The target is CsgH from Sphingomonadaceae, a chaperone associated with the formation of curli-like amyloid fibers. Its binding site consists mostly of β-strands, and a 79-residue minibinder pairs with two of them through backbone hydrogen bonds from its own third and fourth strands.

Target sequence: MIRTILPLIAGMMMTVSAHAAEPELKARILVEDAPNAAKRFVGYVTAQQPFEGRYELVGEKKGVAGNAKVKQAGVVKAAPHQLVRLSHLAFGSIAADDHYTIQLKIYRGKDLAAQDQIVK

Starting binder sequence: SLRRIERVTLILDLPAADPDPSDLVVFHVRIGRQRYEVSLPFGGYAEITLDDAYDVAVSLADPSRKVRLRLEILYAPEN

Structure prediction before any mutation:
């Protein structure tokens, strides 16, 4: 009978969960309906660690009443696990045949750290 | 020849405050026949561009609120 001795690697055994790790920084756009066929788009961020940076929230609408672009930017400061409301934009009305895009980008310095997008 | 205004750009700049109040300031904006609502943190800005419009009105959603606001309106001719 031959015994096989498996080498024991001294040091580190890492277990990686198959469940996806939560992102360090998460950006979300929430959509709220408003009177007169308006829509409000609200930017949010959450962070696993303290975060400081900047955001851009950009909305673009193309439609029969004309084309519009709204760009907003500001400072982001988030404590760990805090849901931070960044800002919002609302178009006064959106017709059924209008097309719009909403993009939220979060930057750490010059680096894009998180984003979310709505395309309709 | 005389050029038509084909685009208007509104810039809202809300100066930083020290200490930073952390709350948002809500603005109502009308450009031509379109209405917008935007909120900004202190130290933030908004840029709103519309084709084929020129009259601009900006007000605070809370009219009792007093803030220092920088506002610029840019008109671009047709090209």
């Amino acid at each position: 009978m031959i015994r096989t001795i498996l080498p024991l690697i001294a040091g580190m055994m890492m277990t990686v969960s198959a469940h996806a790790a939560e992102p360090e920084l998460k950006a979300r756009i929430l959509v709220e309906d408003a009177p007169n066929a308006a829509k409000r788009f609200v930017g949010y961020v959450t962070a696993q660690q303290p975060f400081e940076g900047r955001y851009e929230l950009v909305g673009e609408k193309k439609g029969v009443a004309g084309n519009a672009k709204v760009k907003q930017a500001g400072v982001v400061k988030a404590a760990p696990h805090q849901l931070v409301r960044l800002s919002h934009l609302a178009f006064g009305s959106i017709a059924a045949d209008d097309h719009y895009t909403i993009q939220l980008k979060i930057y750490r310095g010059k680096d894009l750290a998180a984003q979310d997008q709505i395309v309709k | 020849s005389l050029r038509r205004i084909e685009r208007v750009t509104l810039i809202l700049d809300l100066p930083a405050a020290d200490p930073d109040p952390s709350d948002l300031v809500v603005f109502h904006v009308r450009i031509g026949r379109q209405r917008y609502e935007v909120s900004l943190p202190f130290g933030g800005y908004a840029e709103i561009t519309l084709d084929d419009a020129y009259d601009v009105a900006v007000s605070l959603a809370d009219p009792s609120r007093k803030v220092r606001l920088r506002l610029e309106i840019l008109y671009a001719p047709e090209n």

All structures and binding effects described here are computed, and none has been measured.

The first candidate carries Glu37Arg in strand 3, where the binder's glutamate forms a salt bridge with target Arg40 and a hydrogen bond with target His88. Introducing this substitution greatly decreases predicted affinity. The arginine keeps a backbone bond to target Ala90 but loses both side-chain interactions, and its positive charge probably repels Arg40. The starting design stands.

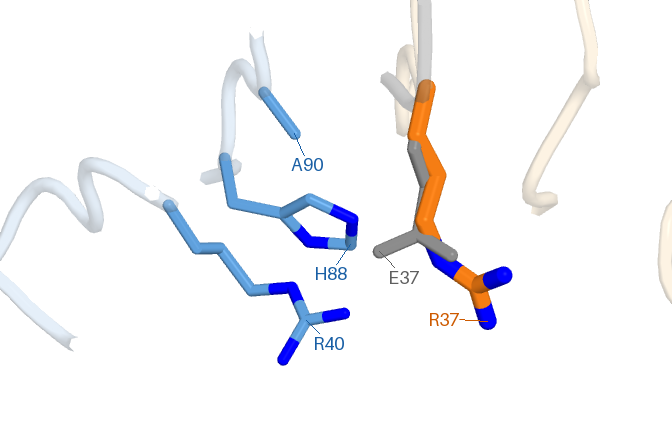
Glu37Arg is shown with the old side chain in gray, the new one in orange, and target Arg40, His88 and Ala90 in blue. Only one of the repeated predictions is pictured each time, with dashes for its possible hydrogen bonds; the description keeps to bonds found in a majority of the models.

The next candidate combines Val38Ile and Tyr45Arg. Binder Val38 rests against target Gln72, while Tyr45 touches target Ala73 and pairs with its backbone. Together, the substitutions raise predicted affinity, and both enter the best design so far. Isoleucine still meets Gln72, and arginine keeps only the backbone bond. The extra carbon at position 38 may fill the interface better, but neither change can be credited alone.

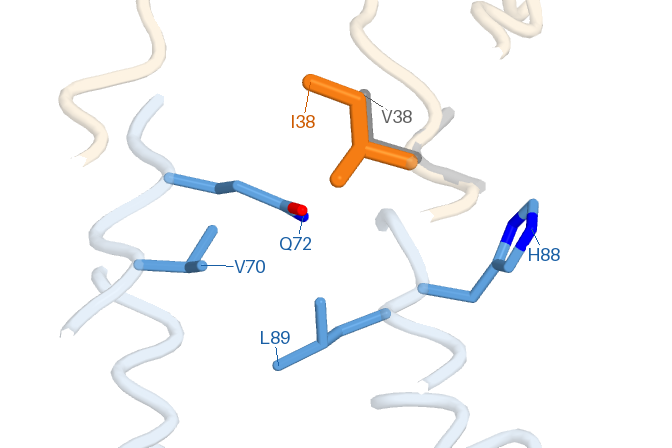
Val38Ile is shown among target Val70, Gln72, His88 and Leu89.

Ser39Asp replaces a binder serine that hydrogen-bonds to both the backbone and the side chain of target His88. This variant behaves as a weaker binder in the prediction. Aspartate retains those bonds and adds contacts, including a salt bridge to target Arg85, although binder Val26 loses touch with His88. The cost of fitting a larger, charged group here may outweigh the gains.

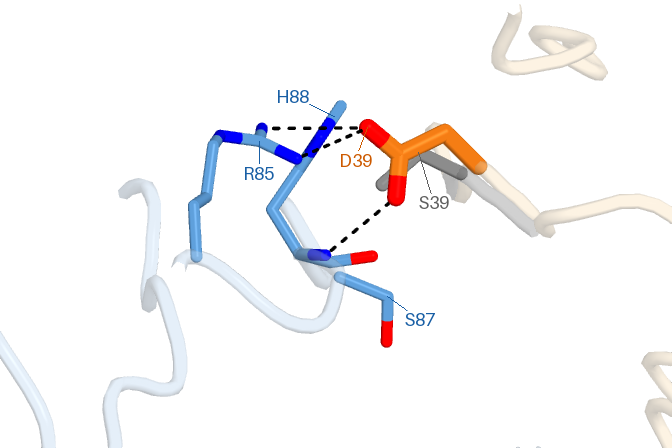
Ser39Asp is shown beside target Arg85, Ser87 and His88.

Ile38Trp puts a large aromatic ring where the binder's isoleucine meets target Gln72. With it applied, modelled binding is sharply reduced. Tryptophan contacts target Val70 and Leu89 instead, while other binder residues lose contacts with target Lys61, Ala68 and His88. The ring seems too bulky to fit without disturbing its neighbors.

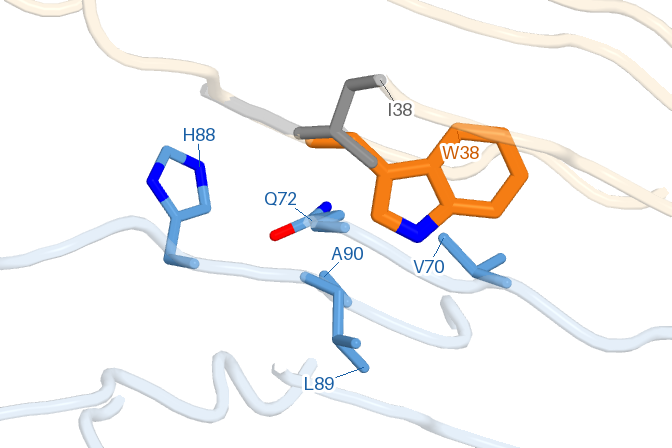
Ile38Trp is shown with target Val70, Gln72, His88, Leu89 and Ala90.

Ile38Met exchanges the same isoleucine, next to target Gln72, for an unbranched side chain of similar size. Edited this way, the binder is expected to bind less strongly. Methionine only grazes target Val70, Gln72, His88 and Leu89. A β-branched residue, which forks close to the backbone, probably supports the strand and fills this space better.

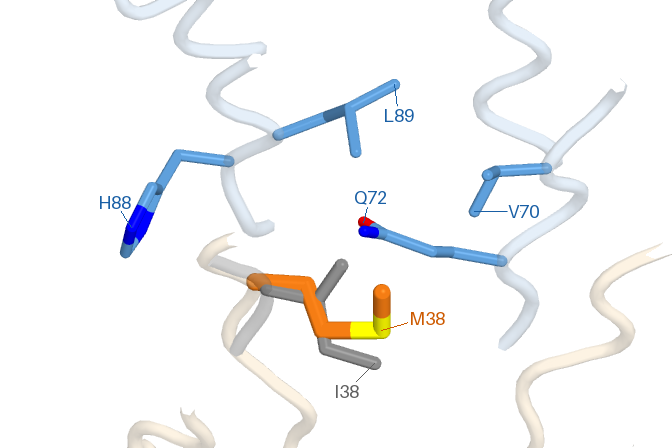
Ile38Met is shown with target Val70, Gln72, His88 and Leu89.

Ile38Ala and Pro41Asp together alter the binder's isoleucine beside target Gln72 and a loop proline that leans on target Tyr55. Predicted binding after these substitutions is much reduced. Alanine still reaches Gln72, but aspartate leaves Tyr55 and merely brushes target Val75. Both changes remove nonpolar surface, so either could be responsible.

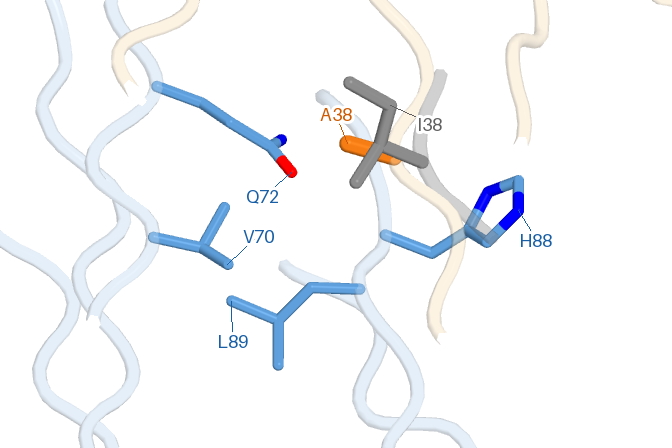
Ile38Ala is shown with target Val70, Gln72, His88 and Leu89.

Another candidate pairs Glu37Arg with Arg45Asn. The binder's glutamate engages target Arg40 and His88, and its Arg45 pairs with the backbone of target Ala73. Introducing both substitutions greatly decreases computed affinity. Asparagine preserves the backbone bond, while the new arginine again puts like charges together. Since Glu37Arg alone has a similar effect, it is the likelier cause.

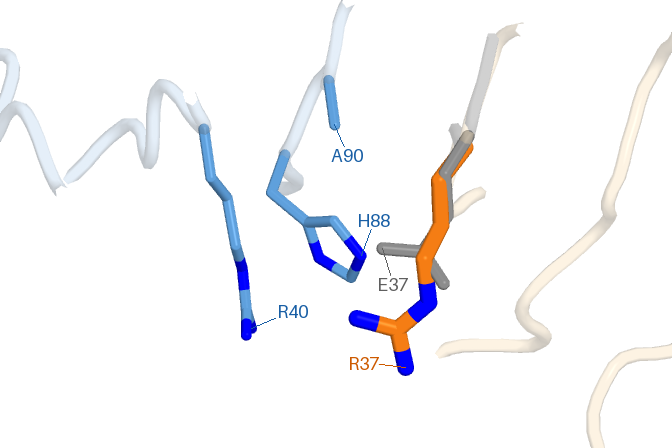
Glu37Arg is shown near target Arg40, His88 and Ala90.

Gln34Ser shortens a binder side chain that hydrogen-bonds to target Lys61 and the backbone of target Ala65. The substitution keeps predicted affinity about the same and is not carried forward. Serine makes no lasting contact with the target, which suggests that the glutamine's bonds add little, perhaps because water can replace them.

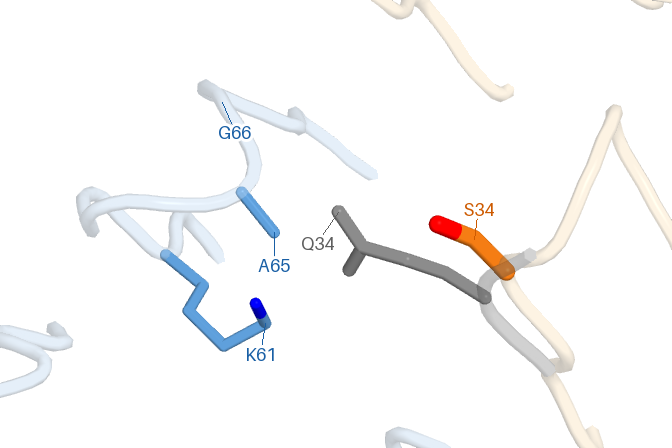
Gln34Ser is shown near target Lys61, Ala65 and Gly66.

Ser39Pro places proline in strand 3, where the binder's serine pairs with target His88. The variant is predicted to be a severely compromised binder. No reliable bound arrangement emerges, so its contacts cannot be described. Proline lacks the backbone amide hydrogen used in strand pairing, which is a plausible explanation.

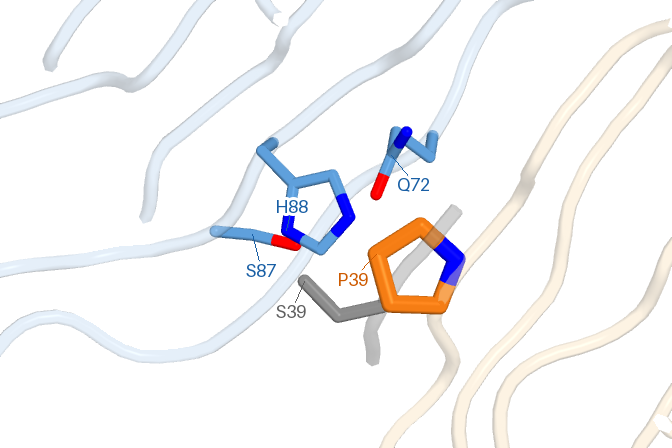
Ser39Pro is shown with target Gln72, Ser87 and His88.

Glu37His offers a mostly neutral ring in place of the binder's acidic partner for target Arg40 and His88. With this change, predicted binding is greatly reduced. Histidine lies against target Ala90 and keeps the backbone bond there, but engages neither former partner. Losing the glutamate's interactions thus appears costly even without charge repulsion.

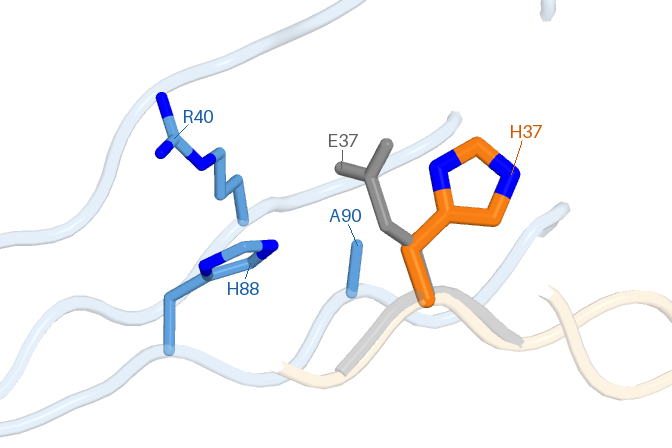
Glu37His is shown near target Arg40, His88 and Ala90.

Leu40Gly removes a binder side chain that makes only light contact with target Gln72 and Ala73. So edited, the binder is expected to bind far less strongly. Glycine has no stable target contact, and binder Pro41 parts from target Tyr55, though binder Ala46 now meets Gln72. Glycine's flexibility may loosen the strand and the loop that follows it.

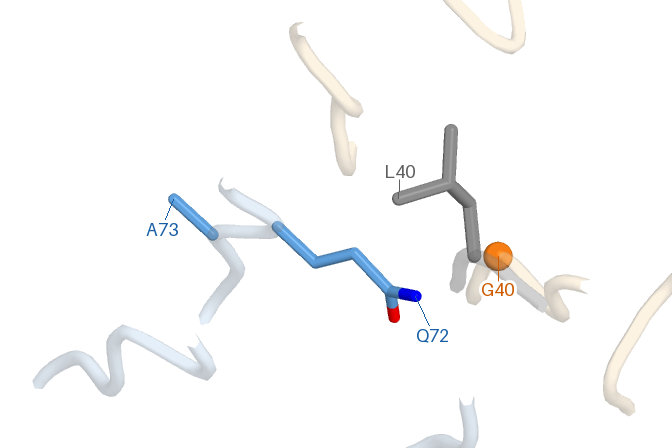
Leu40Gly is shown beside target Gln72 and Ala73.

Tyr36Phe takes the hydroxyl off a binder ring lying against target Ala68, Val70 and Phe91. Computed binding after this substitution is improved, and Phe36 joins the best design so far. The ring keeps the same partners, and binder Gln34 gains a contact with target Ala65. This nonpolar patch probably favors a ring with no polar group to bury.

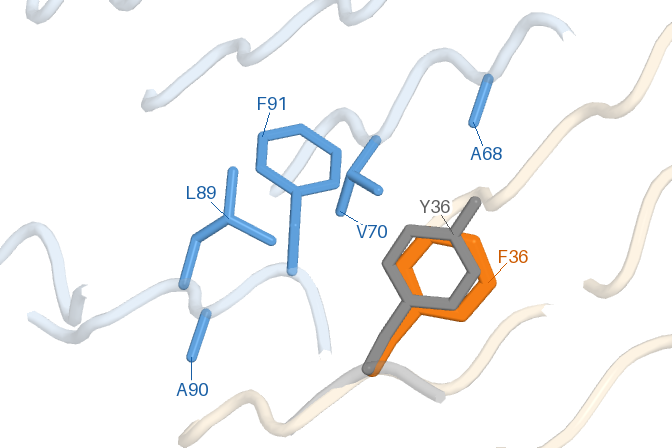
Tyr36Phe is shown among target Ala68, Val70, Leu89, Ala90 and Phe91.

Ile38Ala now comes alone, in a binder whose isoleucine touches both target Gln72 and Leu89. Introducing it decreases predicted affinity steeply. Alanine retains only Leu89, and binder Leu24 loses its contacts with target Arg85 and Leu86. A methyl group seems too small for this space, just as tryptophan seems too large.

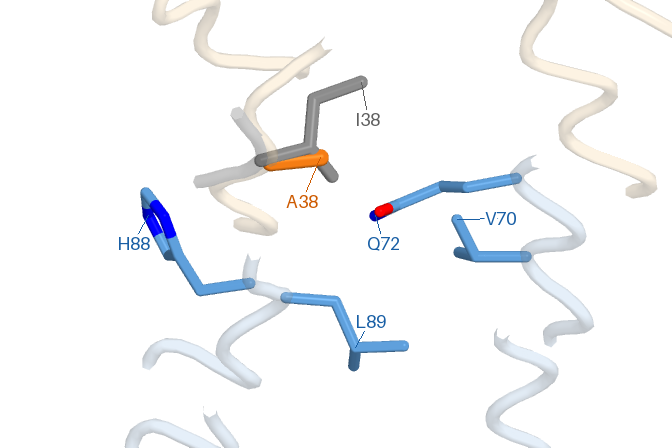
Ile38Ala is shown among target Val70, Gln72, His88 and Leu89.

Ala46His and Ile48Val both lie in binder strand 4, where the alanine skims target Lys71 and Gln72 and the isoleucine rests on target Val70. The pair greatly lowers modelled affinity. Histidine reaches target Gly74, valine makes only faint contacts, and the binder shifts on the target. Added bulk at one position and lost bulk at the other may each disturb the fit.

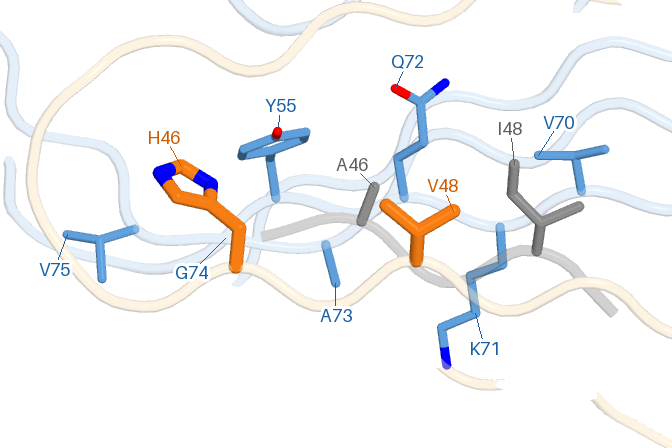
Ala46His and Ile48Val are shown near target Val70, Lys71, Gln72 and Gly74, with the old binder laid onto the new pose.

Gln34Met and Glu37Lys change the binder's glutamine bonded to target Lys61 and Ala65 and its glutamate bonded to target Arg40 and His88. This variant behaves as a much poorer binder in the prediction. Methionine touches target Ala68, and lysine keeps only the backbone bond to target Ala90. The other substitutions at position 37 point to the missing glutamate as the main cause, although methionine may contribute.

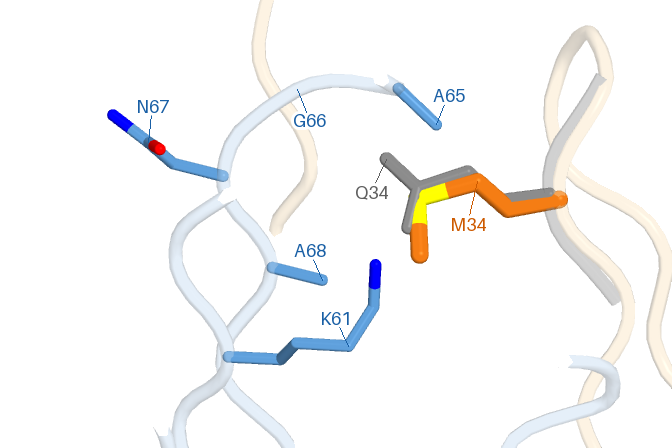
Gln34Met is shown with target Lys61, Ala65, Gly66, Asn67 and Ala68.

Phe36Tyr and Ser39Thr restore the hydroxyl on the binder ring beside target Ala68, Val70 and Phe91 and add a methyl group to the serine bonded to target His88. With both applied, predicted binding is greatly reduced. Tyrosine loses Ala68, while threonine trades the hydrogen bond to the His88 side chain for bonds to target Gln72 and Ser87. Undoing Tyr36Phe probably explains part of the drop, and the rearranged bonds may add to it.

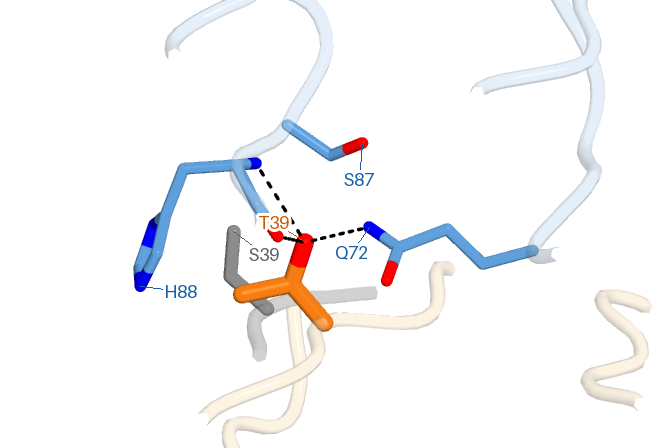
Ser39Thr is shown beside target Gln72, Ser87 and His88.

Glu37Pro and Asp51His replace the binder's partner for target Arg40 and His88 and a loop aspartate that hydrogen-bonds to target Asn67. With these changes, the binder is expected to bind far more weakly. Proline touches target Ala90 but loses the backbone bond along with the glutamate's side-chain interactions, and histidine scarcely reaches Asn67. The disruption in strand 3 could be sufficient, though the two effects cannot be separated.

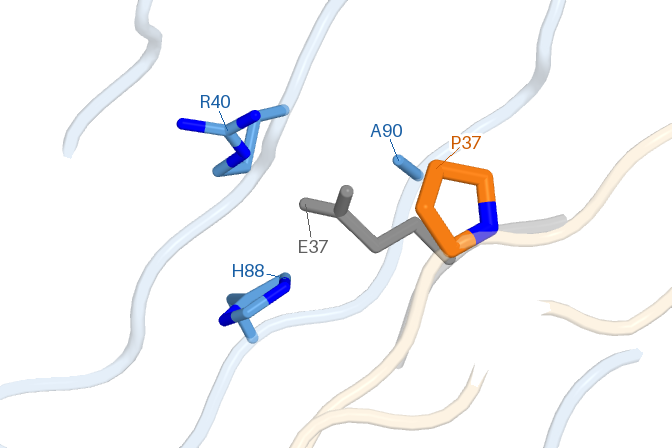
Glu37Pro is shown near target Arg40, His88 and Ala90.

Leu50Val shortens a residue in binder strand 4 that sits against target Ala68. Predicted binding after this substitution is improved, and Val50 enters the best design so far. Valine only brushes target Asn67 and Ala68, but binder Asp51 engages Asn67 more fully and binder Pro21 meets target Lys77, while contacts with target Ala65 and Leu89 are lost. These mixed changes give no clear explanation, though valine's preference for strands may help.

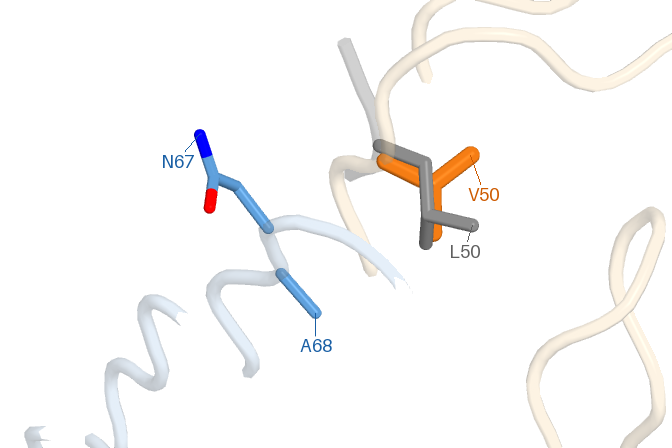
Leu50Val is shown beside target Asn67 and Ala68.

Val26Thr and Thr49Asp alter a binder valine that touches target His88 and a threonine paired with the backbone of target Lys69. Introducing them leaves predicted affinity essentially unchanged, and neither is kept. The new threonine has little contact with His88, and aspartate maintains the backbone bond without forming a salt bridge. Both positions may be tolerant, or their effects may cancel.

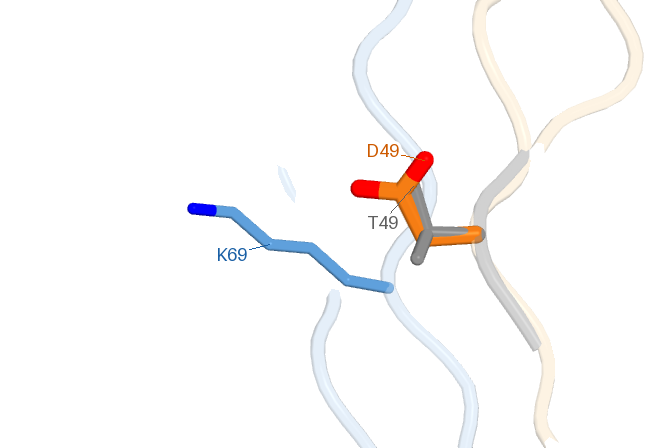
Thr49Asp is shown beside target Lys69.

The best design overall carries Tyr36Phe, Val38Ile, Tyr45Arg and Leu50Val. It is predicted to bind far better than the starting design, and its interface is modelled with confidence.

Final binder sequence: SLRRIERVTLILDLPAADPDPSDLVVFHVRIGRQRFEISLPFGGRAEITVDDAYDVAVSLADPSRKVRLRLEILYAPEN

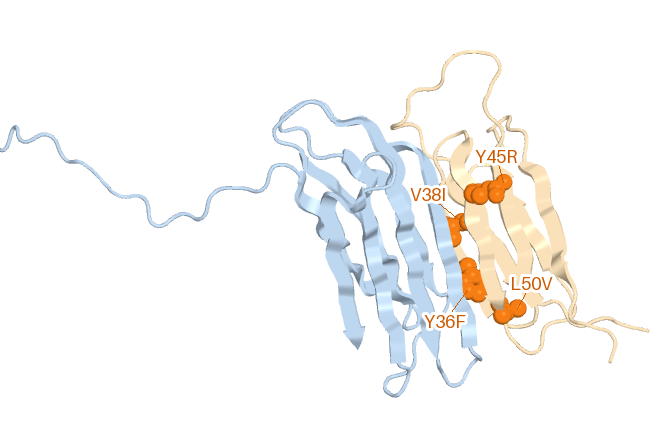
The final complex is shown with the target in pale blue, the binder in pale orange, and side chains that differ from the start as orange spheres.

Against this target, the predictions favor a binder that pairs strand 3 with the backbone of target His88, Ala90 and Gly92, and strand 4 with that of target Lys69, Lys71 and Ala73. Strand 3 shows the clearest side-chain preferences. Binder position 36 favors phenylalanine against the nonpolar patch, and position 37 favors glutamate facing target Arg40 and His88. Position 38 suits a medium-sized, β-branched residue such as isoleucine, and position 39 a small, neutral serine. Leucine is worth keeping at binder position 40 and valine is preferred at 50, while position 34 accepts a shorter polar side chain.

The predictions disfavor losing or reversing the charge at binder position 37, placing a very small, bulky or flexible side chain at 38, and putting proline or glycine at the tested positions of strand 3. They also warn against changing 46 to histidine together with shortening 48. An added hydrogen bond or salt bridge does not by itself improve predicted binding, and the favored designs preserve the strand pairing and the close fit around it.